User: The target is a cupin domain-containing protein from Actinomycetes.

Target sequence: MQELHPIGNKVLFENELVRVWQVDLDSREELPLHQHEVPYLVMHQTDGHLGVADADGSRARDVAADTFEWHAVGELHALTNLGDARYRNLLIELRTLRSNP

Starting nanobody, numbered sequentially along the chain: DVQLQESGGGSVQAGGSLTLSCTASGLISDLTVDGWYRQAPGKERELIATIIPYDVTLYKDSVQGRFIITRDNTGDNTKSTVTLQMNRLKPEDTAVYYCNTFDILTEENTWGQGTRVTVSS

Structure prediction before any mutation:
Amino acid sequence: MQELHPIGNKVLFENELVRVWQVDLDSREELPLHQHEVPYLVMHQTDGHLGVADADGSRARDVAADTFEWHAVGELHALTNLGDARYRNLLIELRTLRSNP
Amino acid sequence: DVQLQESGGGSVQAGGSLTLSCTASGLISDLTVDGWYRQAPGKERELIATIIPYDVTLYKDSVQGRFIITRDNTGDNTKSTVTLQMNRLKPEDTAVYYCNTFDILTEENTWGQGTRVTVSS
């Protein structure tokens, strides 16, 4: 049985239409298993060497500071900072939107 | 410190249009969530439109298709203007309208003082 956890470390801002999260992981820290129930935008604040774990296994990926990604609903995974430096991103949930970006 | 000033409120007959502006003074980052709220007499303040980074816009159903939120950053970081174009106005749009800016990088949350909109039938 797996518990689901928050999709980020801290809510920075919320209104009826959006919720803004801070993700902030020290070296080797994990954002444990979580599920995204709405579409969201991720904006990387730092470079990162990240581990993504889901039902199919684990993979590593590199991300660059000051880049962004759109993500669809439904992802179920855990995120680990595999790097030696702190990793931070901003994550914005689109709470009422059902359309693609 | 950031300060917001709304302008453009006033009286208009039903079916008319108004444009509200919200001008920020002070240092604002490129990463903000901006919103327009309104408060009708005897009611709670309600969010009606929001614009987030990369100019993604979201609207409450009651204004979708009639109101347009836009944002103009001049690139000098000392002024930012958020605009609400209000079309096909109805008497139920009568309210005090407030702008709100949350700077994601500084975590500063700022509200304007409000501008009154009156729509007569």

Every structure and effect on binding here is a computational prediction, not a measurement.

The first design changes the binder's Y to P at position 54 and N to Q at position 100. Y54 rests against target M43 and F68, while N100 grazes target F13. Would I regret ordering it?

Expert: No, predicted binding improves, and it becomes the incumbent. P54 keeps F68, and Q100 settles against F13. Binder P53 trades target M43 and I92 for F68, E107 gains target L12, and I104 loses target V20. Proline may stiffen the loop and glutamine may reach farther, but neither can be credited alone.

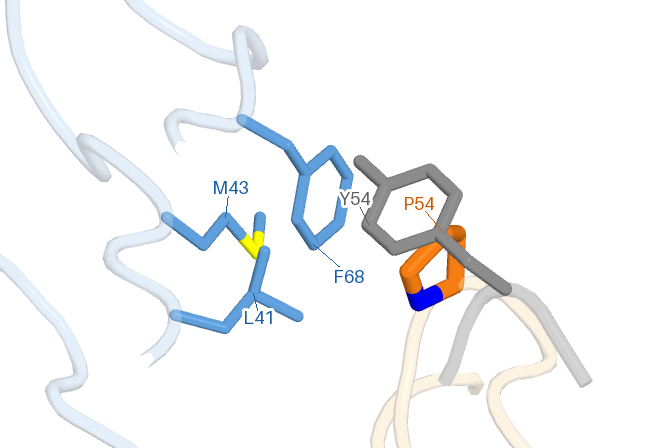
Y to P at position 54 near target M43 and F68, with the old side chain gray, the new one orange and target residues blue. These views use one predicted model apiece and draw its polar contacts as dashes; a bond that most other predictions lack is treated as absent in the text.

User: Next come L to F at position 58 and L to F at position 105. L58 contacts target L17 and L94; L105 brushes target Q45. How does recognition change?

Expert: Predicted recognition worsens sharply. F58 adds target V18, and F105 still only brushes Q45. A ring may be too bulky at 58, though either replacement could be responsible.

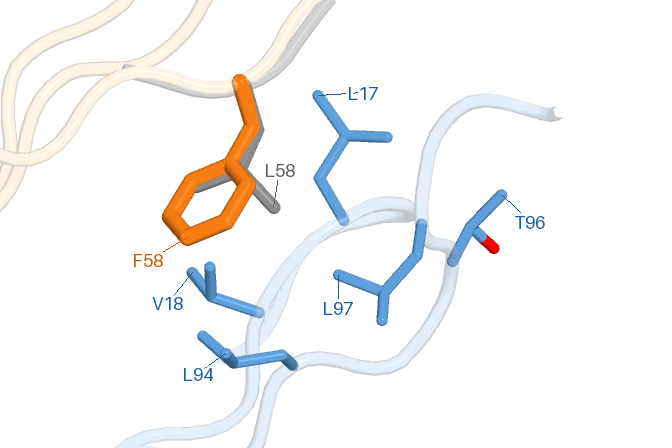
L to F at position 58, with target L17, V18 and L94.

User: Evaluate the effect on affinity of L to I at position 58, where leucine meets target L17 and L94.

Expert: Predicted affinity decreases. Isoleucine keeps both partners, so the contacts don't explain it; branching nearer the backbone may fit less well.

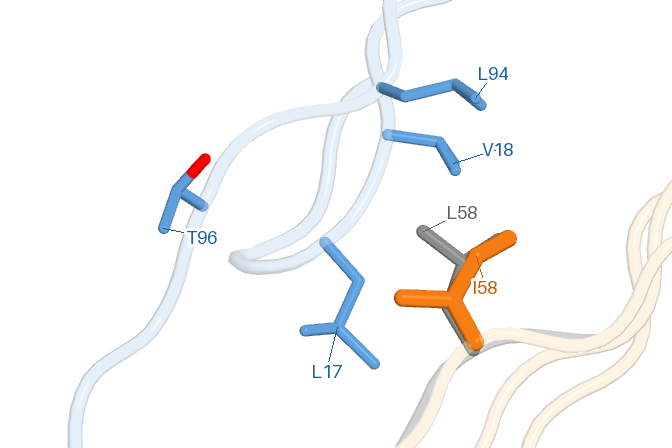
L to I at position 58, with target L17 and L94.

User: Take L to A at position 105 and E to D at position 107. L105 skims target Q45, while E107 forms a salt bridge with target K10 and touches L12. Where does this design land?

Expert: Below the incumbent in the predictions. A105 has no lasting contact, and D107 loses the bridge and hardly reaches L12. Aspartate is probably too short, although the alanine may contribute.

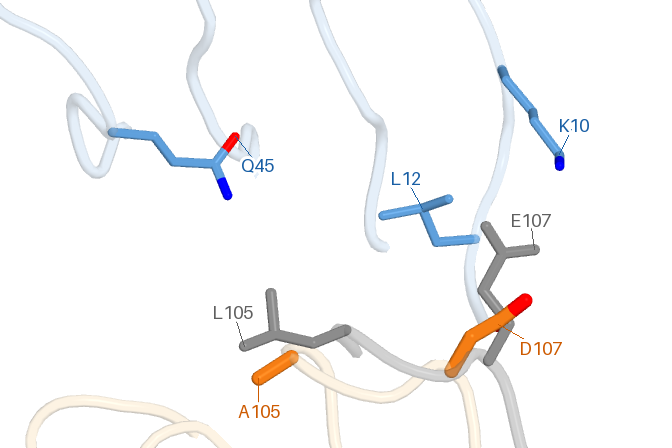
E to D at position 107 and L to A at position 105, with target K10, L12 and Q45.

User: Binder D34 has no consistent target contact. Does D to T at position 34 reduce binding?

Expert: Yes, predicted binding falls greatly. T34 has none either, but binder E107 loses target L12. The effect may be indirect, perhaps through support of the binding loops.

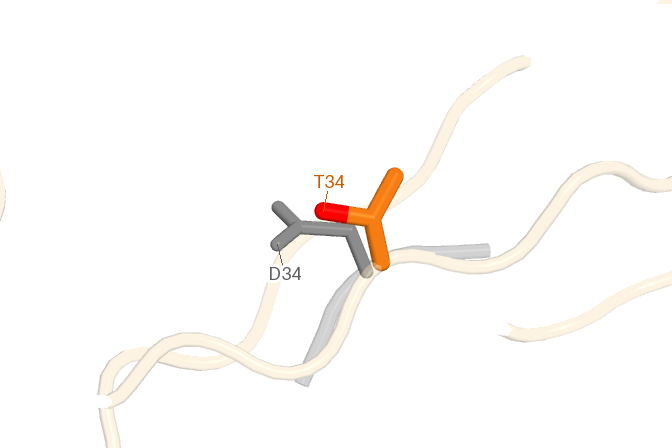
D to T at position 34, with no target residue close enough to draw.

User: Binder Q100 lies against target F13. Would I regret Q to L at position 100?

Expert: Probably; modelled binding gets much worse. L100 still meets F13, and binder L58 gains target T96, so the contacts offer no clear cause. Glutamine's polar amide may suit these surroundings better.

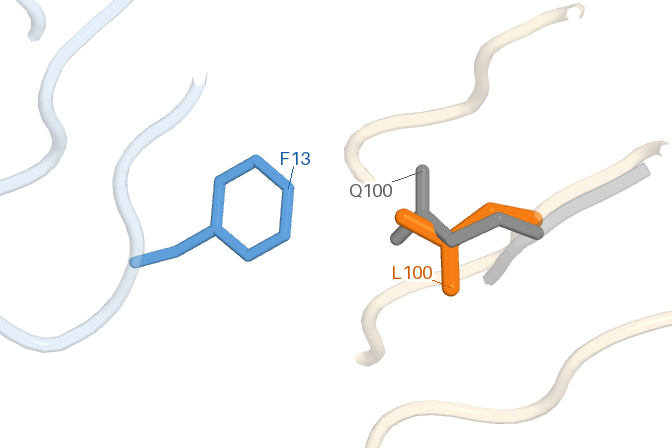
Q to L at position 100, with target F13.

User: Binder I52 sits against target V18 and I92. How does I to L at position 52 alter recognition?

Expert: It is predicted to worsen greatly. L52 keeps I92 but loses V18. Moving the branch away from the backbone probably spoils the fit to this hydrophobic patch.

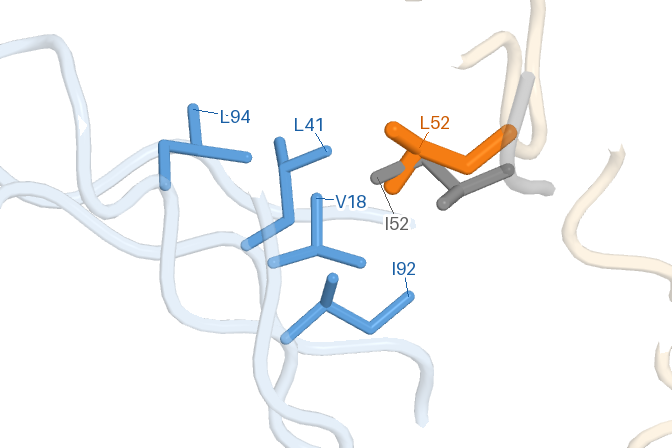
I to L at position 52, with target V18 and I92.

User: Binder Y59 just grazes target L17. Evaluate Y to F at position 59.

Expert: There is no discernible effect on predicted affinity, and the incumbent stays. F59 grazes L17 too, suggesting that the hydroxyl adds little.

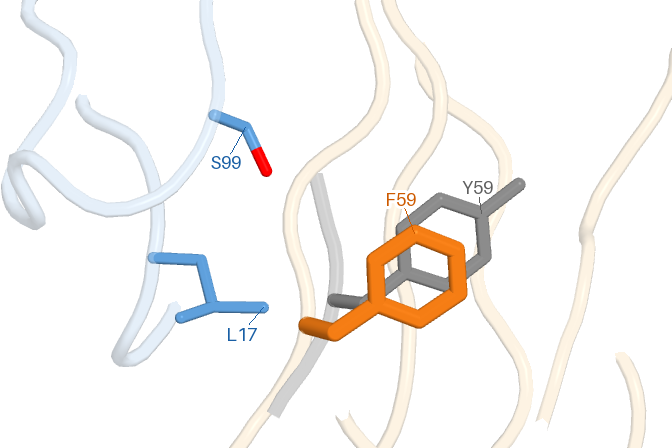
Y to F at position 59, with target L17 and S99.

User: Now take F to I at position 102 and I to P at position 104. F102 covers target L12 and F13, and I104 meets target L90. Where does this design land?

Expert: Far below the incumbent, as computed. The binder cannot be placed reliably, so its new contacts are unknown. Losing the aromatic surface, constraining CDR3 with proline, or both could be responsible.

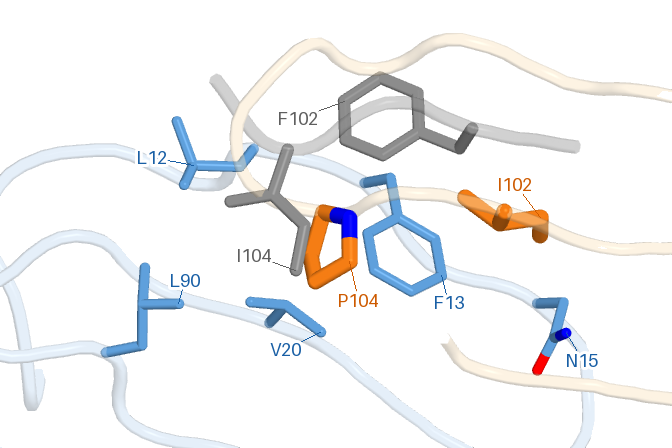
F to I at position 102 and I to P at position 104, with target L12, F13 and L90.

User: Binder T50 contacts target L17. Does T to A at position 50 reduce binding?

Expert: Yes, it reduces predicted binding. A50 retains L17, and binder I104 gains target V20. Those contacts don't account for the drop, though alanine may underfill the site and lacks a hydroxyl.

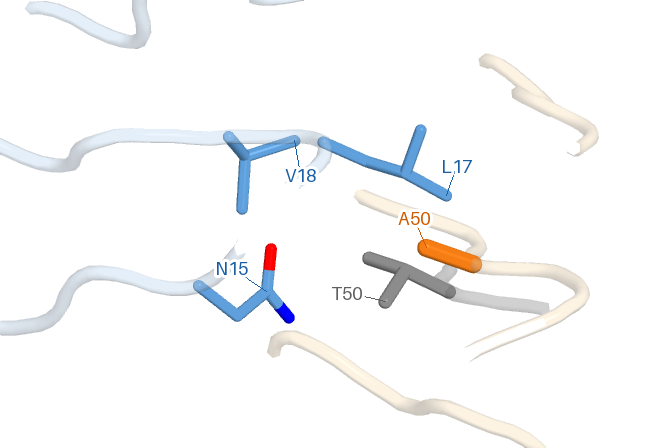
T to A at position 50, with target N15, L17 and V18.

User: Would I regret ordering I to V at position 52, where isoleucine touches target V18 and I92?

Expert: No, it improves predicted binding and becomes the incumbent. V52 keeps both contacts, and binder V56 gains target L94. Unlike leucine, valine preserves the branch beside the backbone, and its smaller size may let its neighbours settle closer.

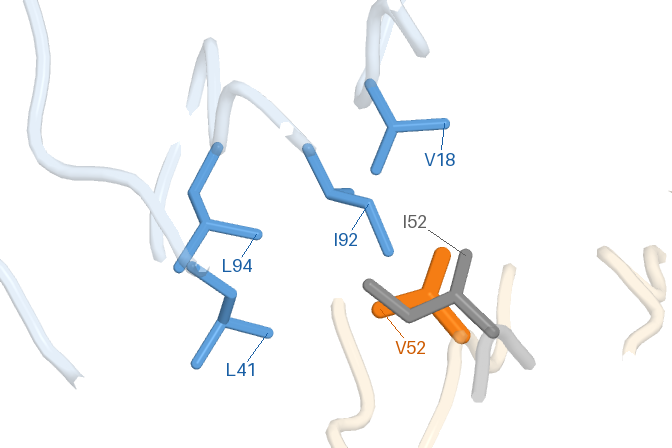
I to V at position 52, with target V18, I92 and L94.

User: In this new incumbent, L58 still meets target L17 and L94. How does L to I at position 58 alter recognition here?

Expert: Modelled recognition worsens again. Both contacts persist, which suggests that leucine's shape matters beyond its hydrophobicity.

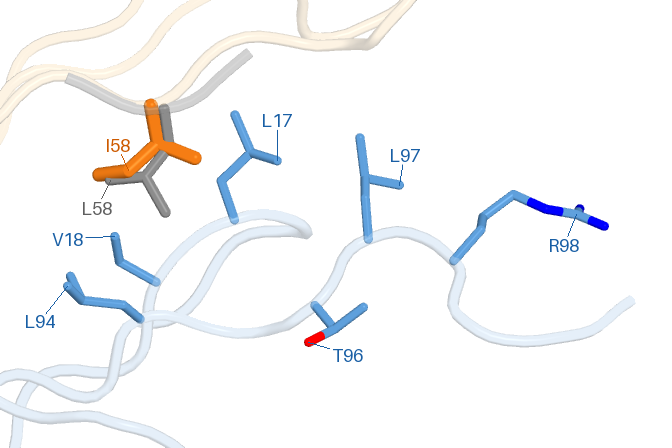
L to I at position 58, with target L17, V18 and L94.

User: Evaluate L to G at position 58 with N to Y at position 109. L58 leans on target L17 and L94; N109 brushes target F13.

Expert: Predicted affinity decreases steeply. G58 loses L94 and scarcely reaches L17. Y109 engages F13, but binder Q100 loses it, and T50 loses target V18. Removing leucine probably leaves a hydrophobic gap, though tyrosine may also displace Q100.

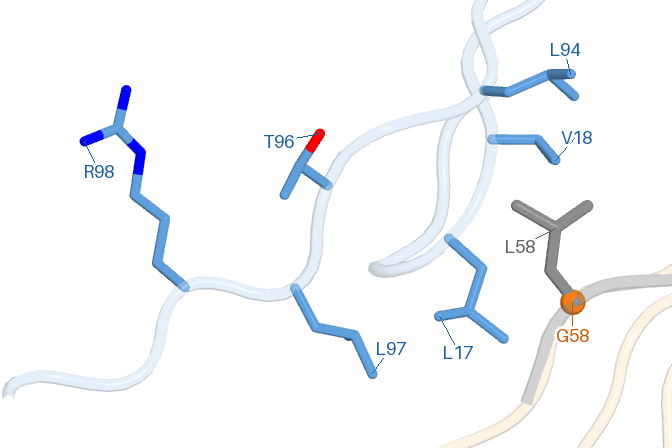
L to G at position 58, with target L17 and L94.

User: In the current incumbent, T50 hydrogen-bonds to target N15 and contacts L17 and V18. Where does T to I at position 50 land?

Expert: Far below it in predicted binding. I50 keeps L17 and V18 but loses the hydrogen bond, while binder Y37 forms one with N15. The site seems to prefer a small polar side chain.

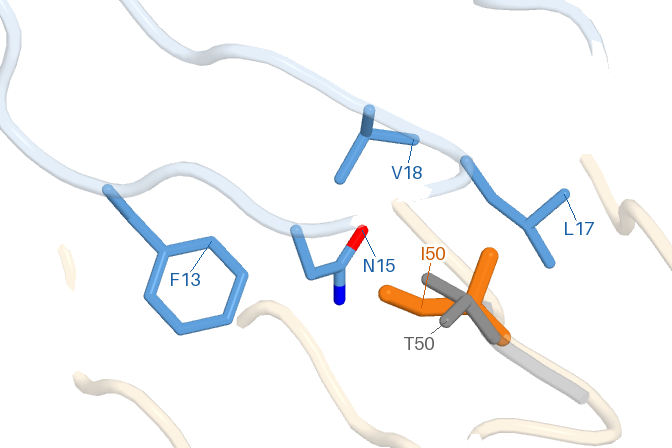
T to I at position 50, with target N15, L17 and V18.

User: Consider T to F at position 50 with Y to T at position 59. T50 engages target N15, L17 and V18, while Y59 skims L17. Does this reduce binding?

Expert: Yes, expected binding drops greatly. F50 exchanges all three partners for target F13, and T59 still skims L17. Binder P53 gains target I92, and K60 gains L17. The ring probably cannot fit threonine's space, although its effect isn't isolated.

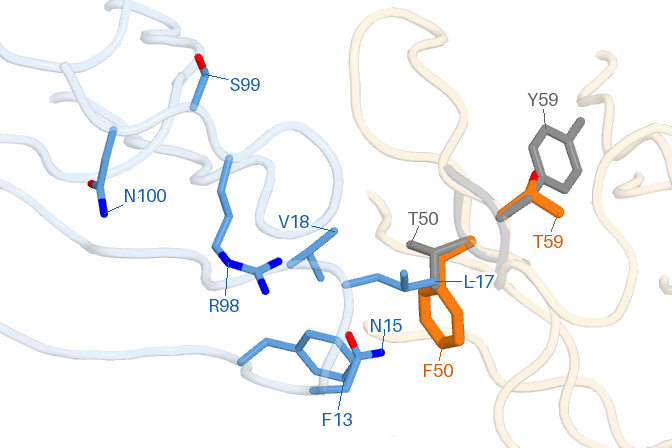
T to F at position 50 and Y to T at position 59, with target F13, N15, L17 and V18.

User: Take L to Y at position 31 and N to G at position 109. L31 rests on target M43, and N109 grazes target F13. Would I regret this design?

Expert: Probably; predicted binding gets worse. Y31 keeps M43, G109 makes no stable contact, and binder Q100 loses F13. Glycine may loosen CDR3, but tyrosine's bulk could also matter.

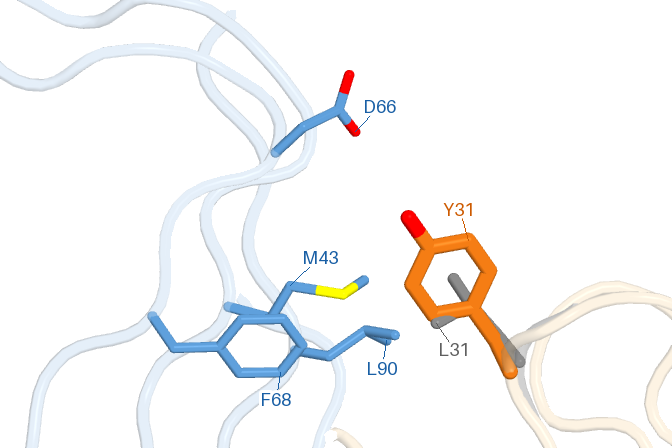
L to Y at position 31, with target M43 and F68.

User: Which design is best overall?

Expert: The incumbent carrying Y to P at position 54, N to Q at position 100 and I to V at position 52. It is predicted to bind better than the start, with a confidently modelled interface.

Its sequence: DVQLQESGGGSVQAGGSLTLSCTASGLISDLTVDGWYRQAPGKERELIATIVPPDVTLYKDSVQGRFIITRDNTGDNTKSTVTLQMNRLKPEDTAVYYCQTFDILTEENTWGQGTRVTVSS

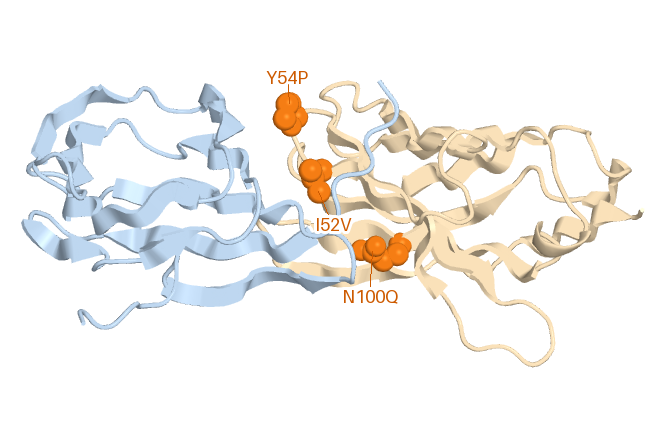
The final complex, with the target pale blue, the binder pale orange and side chains that differ from the start as orange spheres.

User: What does this target want from a binder?

Expert: The predictions favor closely fitted hydrophobic side chains against the target's strands and adjoining loop. In CDR2, that means compact valine at 52 on target V18 and I92, and leucine at 58 on target L17 and L94. The best design also places P53 and P54 on target F68, F102 on target L12 and F13, and I104 on target L90, though none is tested alone.

They favor polar side chains at selected spots: threonine at 50 bonding to target N15, glutamine at 100 against target F13, and probably glutamate at 107 to reach target K10. Binder K60 makes another salt bridge, with target E16, whose importance is untested.

They argue against leucine at 52, isoleucine at 58, leucine at 100, nonpolar replacements at 50, and pairing isoleucine at 102 with proline at 104. They also favor keeping binder D34, even though it makes no steady contact with the target.